# Design review: an antibody Fv against a DUF3888 protein

The target was the DUF3888 domain-containing protein from Solitalea canadensis.

Target sequence: MKSRKYGFILVVILIFCLNYKDCFSQTMDSVRVYAVHMNILYRWSLTKALIPGAVEPIVLTDSNRLNKLYSSIIDSVRTGKGKKIKSNYPFDLRLYFEFFENGMVTKEIGFTAQNEMFVNRCLYPYDKQKLKCLDEYIPDLTVTLGVK

Starting Fv, with heavy (HC) and light (LC) chains each numbered sequentially: VH: QVQLQQSDAELVKPGASVKISCKASGYTFANSYTHWAKQKPEQGLEWIGYIYPSEGIIKYNEKFKGKATLTADKSSSTAYMQLNSLTSEDSAVYFCKRSHEDHWGQGTTLTVSS VL: DIQMTQSPASLSVSVGETVTITCRASENVEYTVAWYQQKQGKSPQLLVYAVFMLADGVPSRFSGSGSGTQYSLKINSLQSEDFGSYYCQHRGPDTSTFGGGTRLEIK

The predicted pose of the binder on its target:
């Protein structure tokens, strides 16, 4: 009979931990998307600092749409294992996502002129044709990028 | 082609209100910023504000809060700016503009005269 | 709000000369400065954005520079079609500010 008491306590703890994770799960409240043509030539690298001066961001604020957008990028557009990048890696961006939680950027995804994909501080291979899946969330994105 | 067509010049009396339109074509209006600017002959350009229709975001230059009201009709791809309690200081050319892109309306001249 | 102080207010120069127009921001504006040219009776036309980037079709005699609070537009070997008014602009995420303008007149 003592083992049932501990079994019930373990189940309650597990249920609480699962619910506790749900309460603290990330809730993205907006994204800013900076997009220019993938093949455009600039005199300087279009860094994170420069891209806001080059194009105004597309903004999305629907949490469910943002979660689906993020999952589509991570699970469908990204195709392989990541490789850490050096601290001074020279980004040259064409597509850049800033995902916000409570007014703060918590996730960054970038796509470079060299067909590289970044998630935070890691480079990933990606399928350029899968960017078309993102048009469902960001109208005319692949037209803007010049991806057919 | 991208075009922004503004409403015609207005001649109005002090104290009246006016609503200037900016009809967009050739792009997805709802997902673009429409900015408004004022230009007096001697004083250069002043930024009034912007509207981002798809998310209902509106921002104003503090100097124009209460003077200007920005609205948009997504179904007609038209932005509007209403100017209230007009005085001679409101006489100017008013421009609408798409985002950071170099796409401007042709300007709408407003003359406030008794 | 951010103020953009542009100088000079006017300038008379000859064709072939080099012109520099400056803009001082009241605070650090990073790389969100643009420059416009405006001909009499016309809408402004973008020359430079993101401090350094030339807009499409703009001649290479135009160049932008600066950082922090100090920004410049330079016109090398001025041409007769370059006279008109010039404006700097800060393009912030929530607000924007134009400089006071510079009238460029041919001597």
């Amino acid at each position: 009979m003592k083992s049932r008491k501990y079994g019930f306590i373990l189940v309650v703890i597990l249920i609480f931990c699962l619910n506790y994770k749900d309460c603290f799960s990330q809730t993205m409240d907006s994204v800013r998307v900076y997009a220019v043509h993938m093949n455009i030539l600039y005199r300087w690298s279009l860094t994170k600092a420069l891209i806001p001066g080059a194009v105004e961001p597309i903004v999305l604020t629907d949490s469910n749409r943002l979660n689906k957008l993020y999952s589509s990028i991570i699970d469908s557009v990204r195709t392989g294992k990541g490789k850490k990048i050096k601290s001074n890696y020279p980004f040259d961006l064409r597509l850049y996502f800033e995902f916000f939680e409570n007014g703060m950027v918590t996730k960054e995804i970038g796509f470079t002129a060299q067909n590289e994909m970044f998630v935070n501080r890691c480079l990933y291979p990606y399928d350029k044709q899968k960017l078309k899946c993102l048009d469902e969330y960001i109208p005319d994105l692949t037209v803007t990028l010049g991806v057919k | 082609q991208v075009q922004l067509q503004q409403s015609d010049a207005e001649l109005v009396k002090p104290g009246a209100s006016v609503k200037i339109s900016c009809k967009a074509s050739g792009y997805t209006f709802a997902n673009s910023y429409t900015h408004w600017a004022k230009q007096k002959p001697e004083q250069g350009l002043e930024w009034i504000g912007y509207i981002y229709p798809s998310e209902g975001i509106i921002k104003y230059n503090e100097k124009f809060k209460g003077k200007a009201t920005l609205t948009a009709d997504k179904s007609s791809s038209t932005a509007y700016m209403q100017l209230n309690s007009l005085t001679s200081e409101d006489s100017a050319v008013y421009f609408c503009k798409r985002s950071h892109e170099d796409h401007w309306g042709q300007g709408t001249t407003l003359t406030v005269s008794s | 709000d951010i103020q953009m102080t542009q100088s000079p207010a006017s300038l008379s120069v000859s064709v072939g000369e080099t012109v520099t127009i400056t803009c001082r921001a009241s605070e650090n504006v990073e790389y969100t400065v643009a420059w416009y040219q405006q001909k009499q009776g016309k809408s402004p036309q973008l020359l430079v954005y993101a401090v350094f980037m030339l807009a499409d079709g703009v001649p290479s005699r135009f160049s932008g520079s600066g950082s922090g609070t100090q920004y410049s537009l330079k016109i090398n070997s001025l041409q007769s079609e370059d006279f008109g008014s010039y404006y700097c602009q800060h393009r912030g995420p929530d607000t924007s500010t134009f400089g006071g303008g510079t009238r460029l007149e041919i001597k």

All structures and binding outcomes here were predicted by computation, and none was measured.

## LC M53F

LC Met53, in CDR-L2, lay against target Tyr42 and Trp44. With phenylalanine there, the predicted interaction kept the strength of the starting design, which remained the parent. The ring also reached target Leu46 and Leu50, but methionine apparently served this hydrophobic patch well enough.

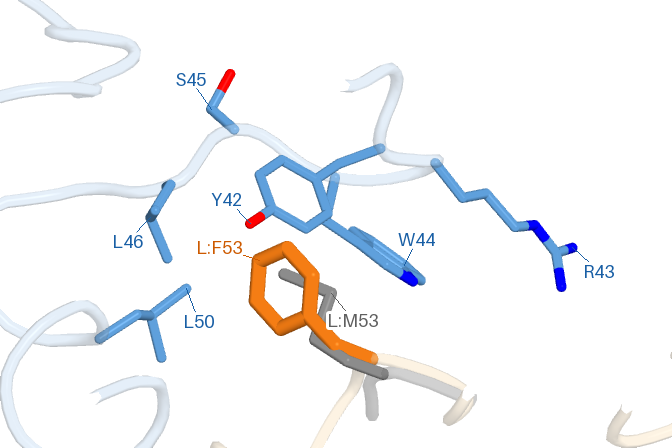
LC M53F (old side chain gray, new orange) beside target Tyr42, Trp44, Leu46 and Leu50 (blue). Here and below, any dashes link polar atoms that lie close in one sampled model; the text follows the consensus of the predictions, so the two can differ.

## LC Y49D

This mutation put aspartate in place of LC Tyr49, a framework residue resting on target Tyr42 and Ala54. The mutant was predicted to bind far less strongly. It could not be placed reliably on the target, but a short, charged side chain probably suited this nonpolar spot poorly.

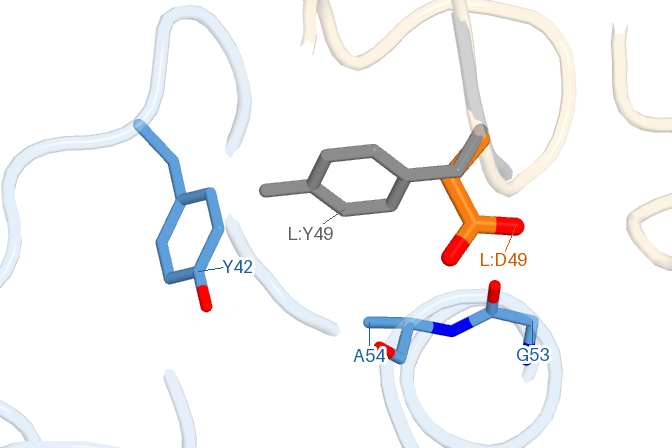
LC Y49D, overlaid on the parent's pose, with target Tyr42, Gly53 and Ala54.

## HC Y52T and LC F52L

HC Tyr52, in CDR-H2, touched target Val59 and hydrogen-bonded to its backbone, while LC Phe52, in CDR-L2, met target Trp44 and Leu50. For the threonine and leucine replacements, the computed verdict was strongly unfavorable. No dependable pose emerged, and the loss of either ring could have been responsible.

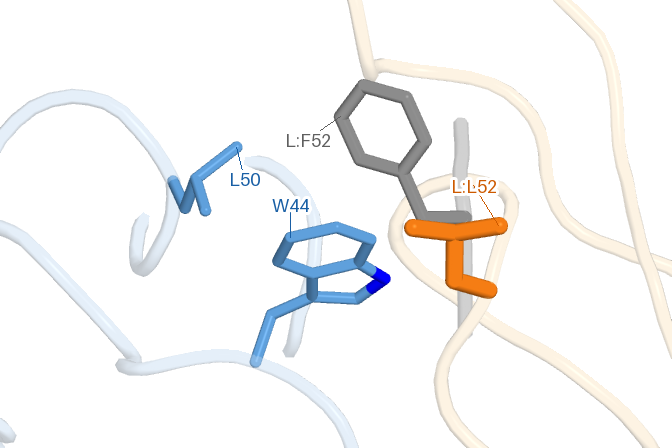
LC F52L with target Trp44 and Leu50.

## HC S99N

HC Ser99, in CDR-H3, only grazed target Glu56. After the change to asparagine, the modelled binder held on far more loosely than the parent. Asparagine also just brushed Glu56, but the pose shifted, suggesting little room for a larger side chain.

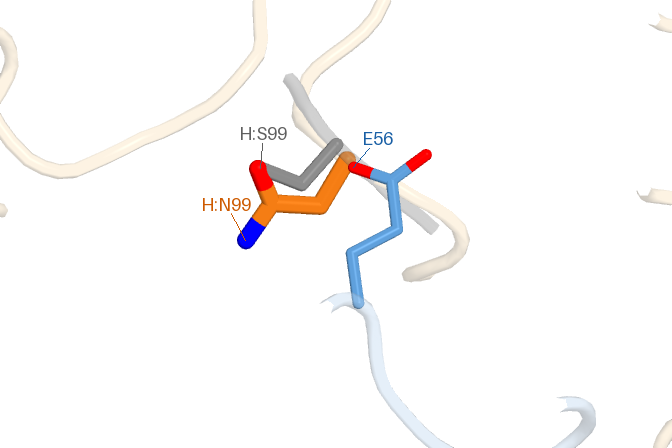
HC S99N beside target Glu56.

## HC H100Y

HC His100, also in CDR-H3, lay against target Val55 and Glu56, its backbone hydrogen-bonded to the latter. When tyrosine was introduced, predicted binding improved, and this mutant became the parent. Tyrosine kept those contacts and added target Gly53, so its larger ring probably covered the surface more fully. Elsewhere, HC Ile57 met target Val59, while HC Glu55 lost its packing against target Thr61.

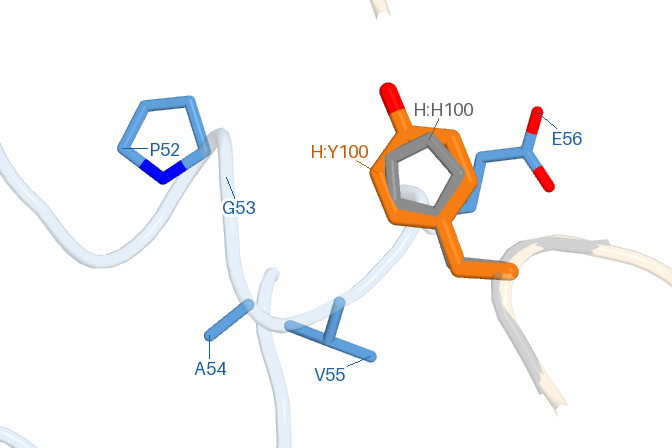
HC H100Y with target Gly53, Val55 and Glu56.

## HC Y52T and LC Y49L

Threonine replaced HC Tyr52 at target Val59, and leucine replaced LC Tyr49 at target Tyr42 and Ala54. The predicted interaction lost much of the parent's strength. Threonine found no lasting contact, leucine only skimmed target Gly53 and Ala54, and HC Tyr100 lost its backbone hydrogen bond. Both replacements seemed too short, although their effects could not be separated.

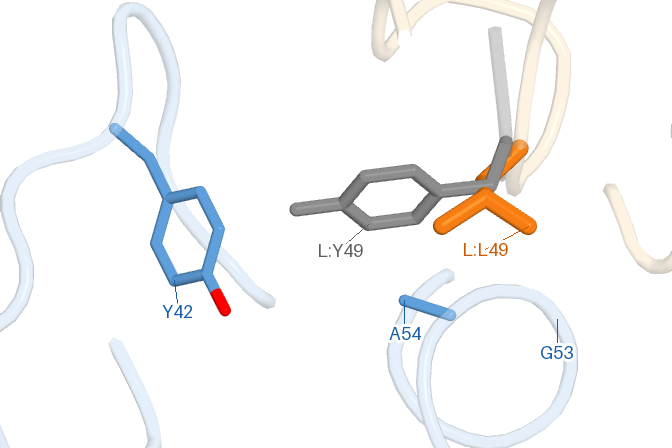
LC Y49L with target Tyr42, Gly53 and Ala54.

## HC Y52Q

HC Tyr52, which held target Val59 through packing and a hydrogen bond, became glutamine. The mutant was expected to bind far less strongly. Glutamine made no stable contact, and HC His35 and HC Glu55 lost contacts too. In this parent, the ring probably steadied its neighbors.

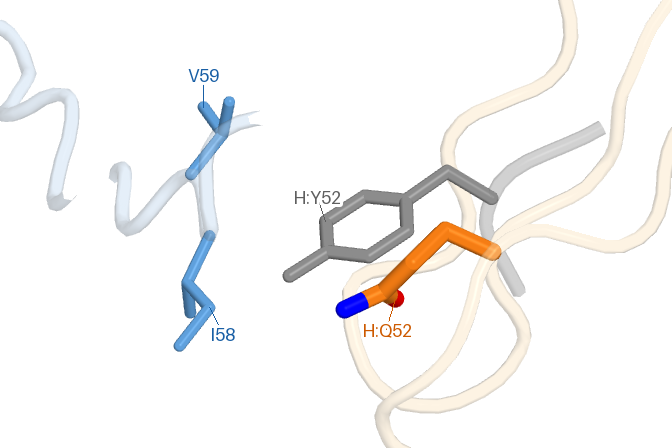
HC Y52Q with target Ile58 and Val59.

## HC Y33N and HC Y50N

HC Tyr33, in CDR-H1, covered target Glu56 and Pro57 and hydrogen-bonded to the Pro57 backbone. HC Tyr50, in CDR-H2, scarcely reached Glu56. With both changed to asparagine, the computed verdict was favorable, and the pair was carried forward.

HC Asn33 touched target Glu56, while HC Asn50 and HC Ser99 hydrogen-bonded to it. Smaller residues may have accommodated this glutamate better. HC Asn31 also gained a hydrogen bond to the target Pro139 backbone, and HC Tyr52 moved from target Val59 to Ile58.

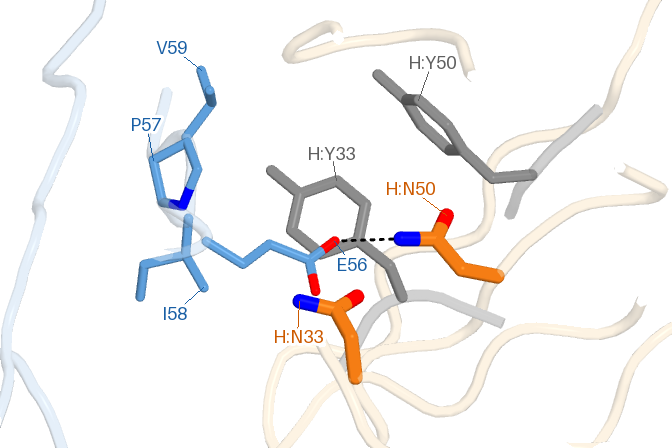
HC Y33N and HC Y50N with target Glu56 through Val59.

## HC N33R

HC Asn33 rested against target Glu56. After mutation to arginine, the modelled binder held on more loosely than the parent. Arginine formed a salt bridge with Glu56 and a hydrogen bond to the target Pro57 backbone, but HC Asn50 lost its bond to Glu56. Bulk may have outweighed the complementary charge.

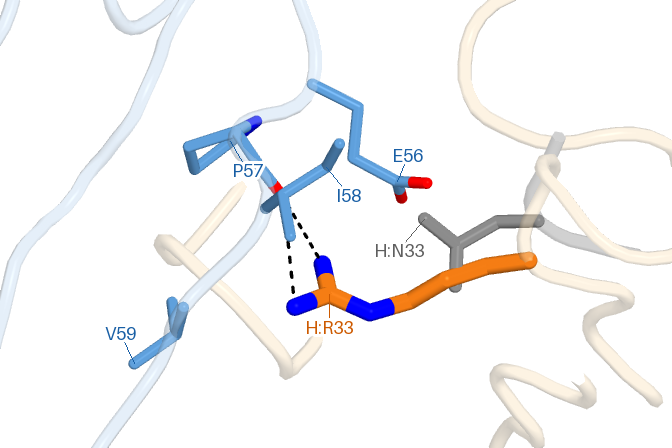
HC N33R with target Glu56 through Val59.

## HC Y52Q alongside HC Asn33 and Asn50

HC Tyr52 now lay against target Ile58. When glutamine was introduced into this parent, predicted binding improved, and the mutation was kept. Glutamine touched target Ile58 and Val59 and restored the hydrogen bond to the Val59 backbone. HC Thr28 bonded to target Asp140 and HC Glu55 to target Thr61, although HC Asn50 and HC Ser99 lost their bonds to target Glu56.

The same mutation had been very damaging earlier. Removing the tyrosines at HC 33 and 50 probably let glutamine approach the target strand.

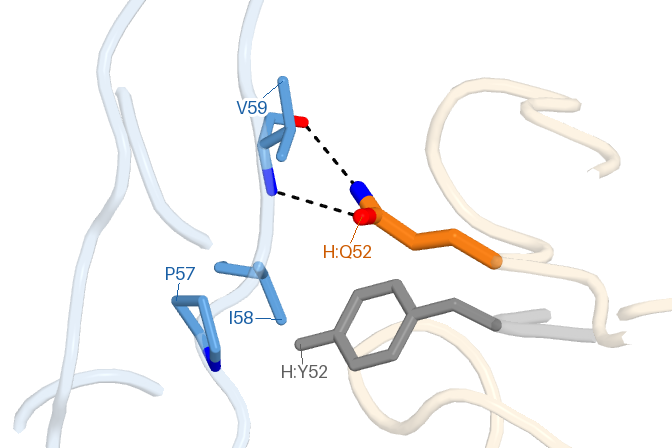
HC Y52Q with target Pro57, Ile58 and Val59.

## LC Y49F and LC P93N

Phenylalanine replaced LC Tyr49 at target Tyr42 and Ala54, and asparagine replaced LC Pro93, in CDR-L3, which grazed target Arg32. The predicted interaction kept the parent's strength, and neither mutation was retained. Contacts were unchanged, suggesting that LC 49 needed its ring more than its hydroxyl.

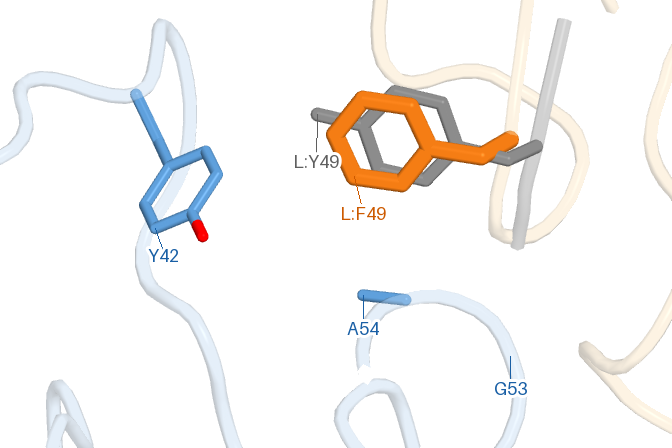
LC Y49F with target Tyr42, Gly53 and Ala54.

## HC N33I

In this parent, HC Asn33 both touched and hydrogen-bonded to target Glu56. The isoleucine mutant was expected to bind about as strongly and was not adopted. It kept the packing without the hydrogen bond, so fit probably mattered more than polarity.

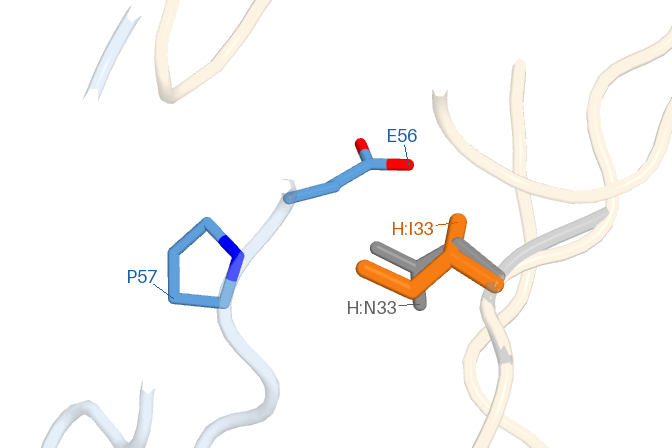
HC N33I with target Glu56 and Pro57.

## HC I57T

HC Ile57, in CDR-H2, leaned on target Val59. For threonine here, the computed verdict was strongly unfavorable. It made no persistent contact, and HC Gln52 lost its packing against target Ile58 and Val59. The hydrophobic isoleucine probably helped seat the loop on that strand.

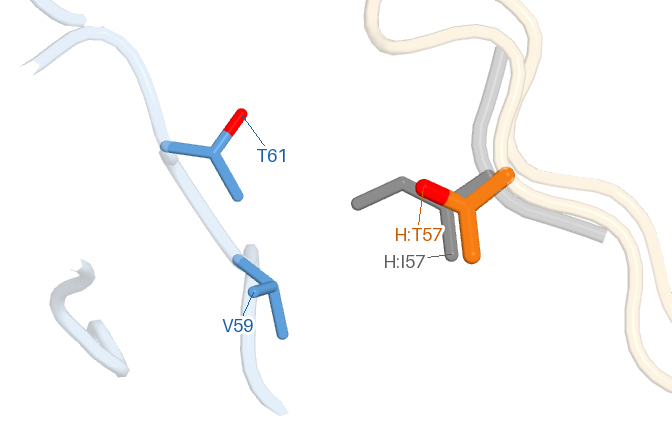
HC I57T with target Val59 and Thr61.

## HC N33Y

This mutation returned HC Asn33, a hydrogen-bond partner of target Glu56, to tyrosine. Afterward, the modelled binder held on more loosely than the parent. Tyrosine regained its bond to the target Pro57 backbone, and HC Asn50 and HC Ser99 bonded to Glu56 again. However, HC Thr28 left target Asp140 and HC Gln52 left target Ile58. As with arginine, a large residue seemed to cost contacts elsewhere.

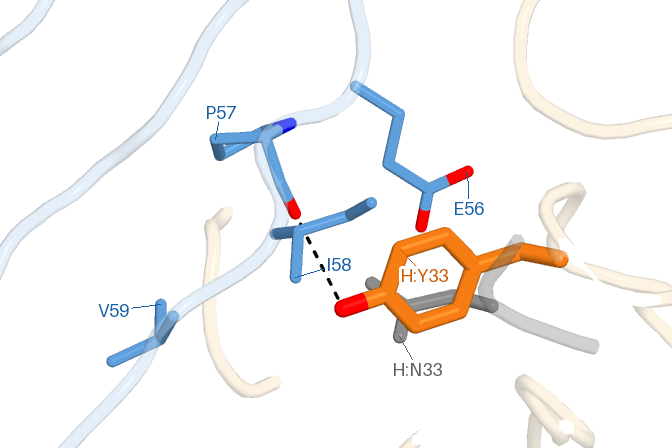
HC N33Y with target Glu56 through Val59.

## LC L54M

LC Leu54, in CDR-L2, sat against target Arg43. When methionine was introduced, predicted binding was essentially unchanged, and leucine stayed. Methionine hardly reached Arg43, and LC Met53 lost contact with target Trp44, suggesting some tolerance in this region.

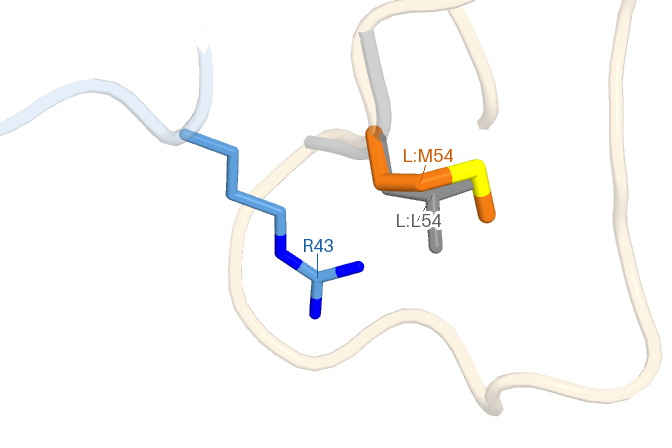
LC L54M beside target Arg43.

## HC N31I and HC E55M

HC Asn31, in CDR-H1, hydrogen-bonded to the target Pro139 backbone. HC Glu55, in CDR-H2, touched target Leu60, hydrogen-bonded to Thr61 and formed a salt bridge with Arg65. With isoleucine and methionine in their places, the predicted interaction lost much of its strength.

The new residues touched Pro139 and Leu60 without those polar bonds, and HC Gln52 came away from the target strand. The missing bonds probably mattered, but neither mutation was tested alone.

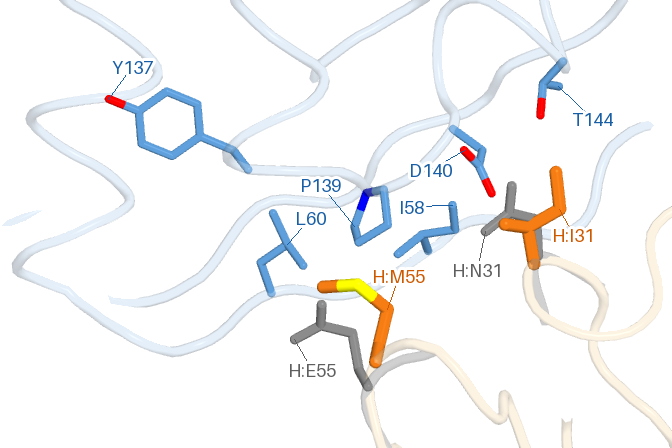
HC N31I and HC E55M, with the parent overlaid on the mutant's pose, near target Ile58, Leu60, Pro139 and Asp140.

## The final design

The best design carried HC Y33N, Y50N, Y52Q and H100Y with an unchanged LC, and was predicted to bind far better than the start.

Final sequence: VH: QVQLQQSDAELVKPGASVKISCKASGYTFANSNTHWAKQKPEQGLEWIGNIQPSEGIIKYNEKFKGKATLTADKSSSTAYMQLNSLTSEDSAVYFCKRSYEDHWGQGTTLTVSS VL: DIQMTQSPASLSVSVGETVTITCRASENVEYTVAWYQQKQGKSPQLLVYAVFMLADGVPSRFSGSGSGTQYSLKINSLQSEDFGSYYCQHRGPDTSTFGGGTRLEIK

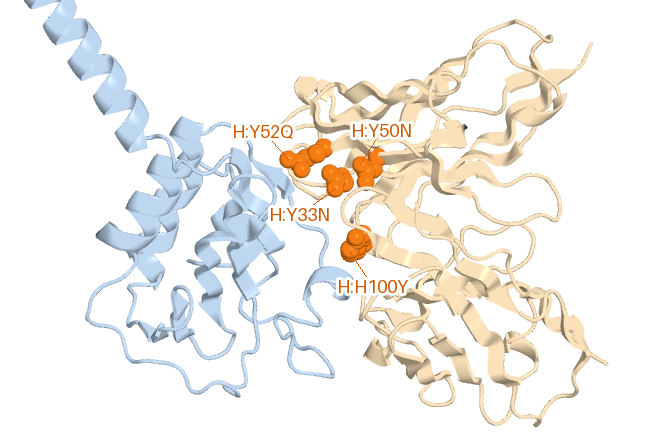
The final complex, with the target pale blue, the binder pale orange and the mutated side chains as orange spheres.

## What the predictions favored

Around target Gly53 to Glu56, the predictions favored tyrosine over histidine at HC 100, a small serine at HC 99, and asparagine or isoleucine over arginine or tyrosine at HC 33. HC His35 hydrogen-bonded to Glu56 but was never varied, and the contribution of HC Asn50 was never isolated.

Along target Ile58 to Arg65, they favored hydrophobic HC Ile57 and an HC 52 side chain able to hydrogen-bond to the Val59 backbone. Glutamine did so only after HC 33 and 50 had shrunk. Acidic HC Glu55 and polar HC Asn31, the latter at target Pro139, were preferred over a hydrophobic pair.

At target Tyr42, Trp44 and Leu50, the predictions favored an aromatic ring at LC 49 and accepted methionine or phenylalanine at LC 53, with weaker evidence for keeping LC Phe52. They argued against aspartate at LC 49, threonine at HC 57 and extra bulk at HC 33 or 99, even when that bulk added a salt bridge.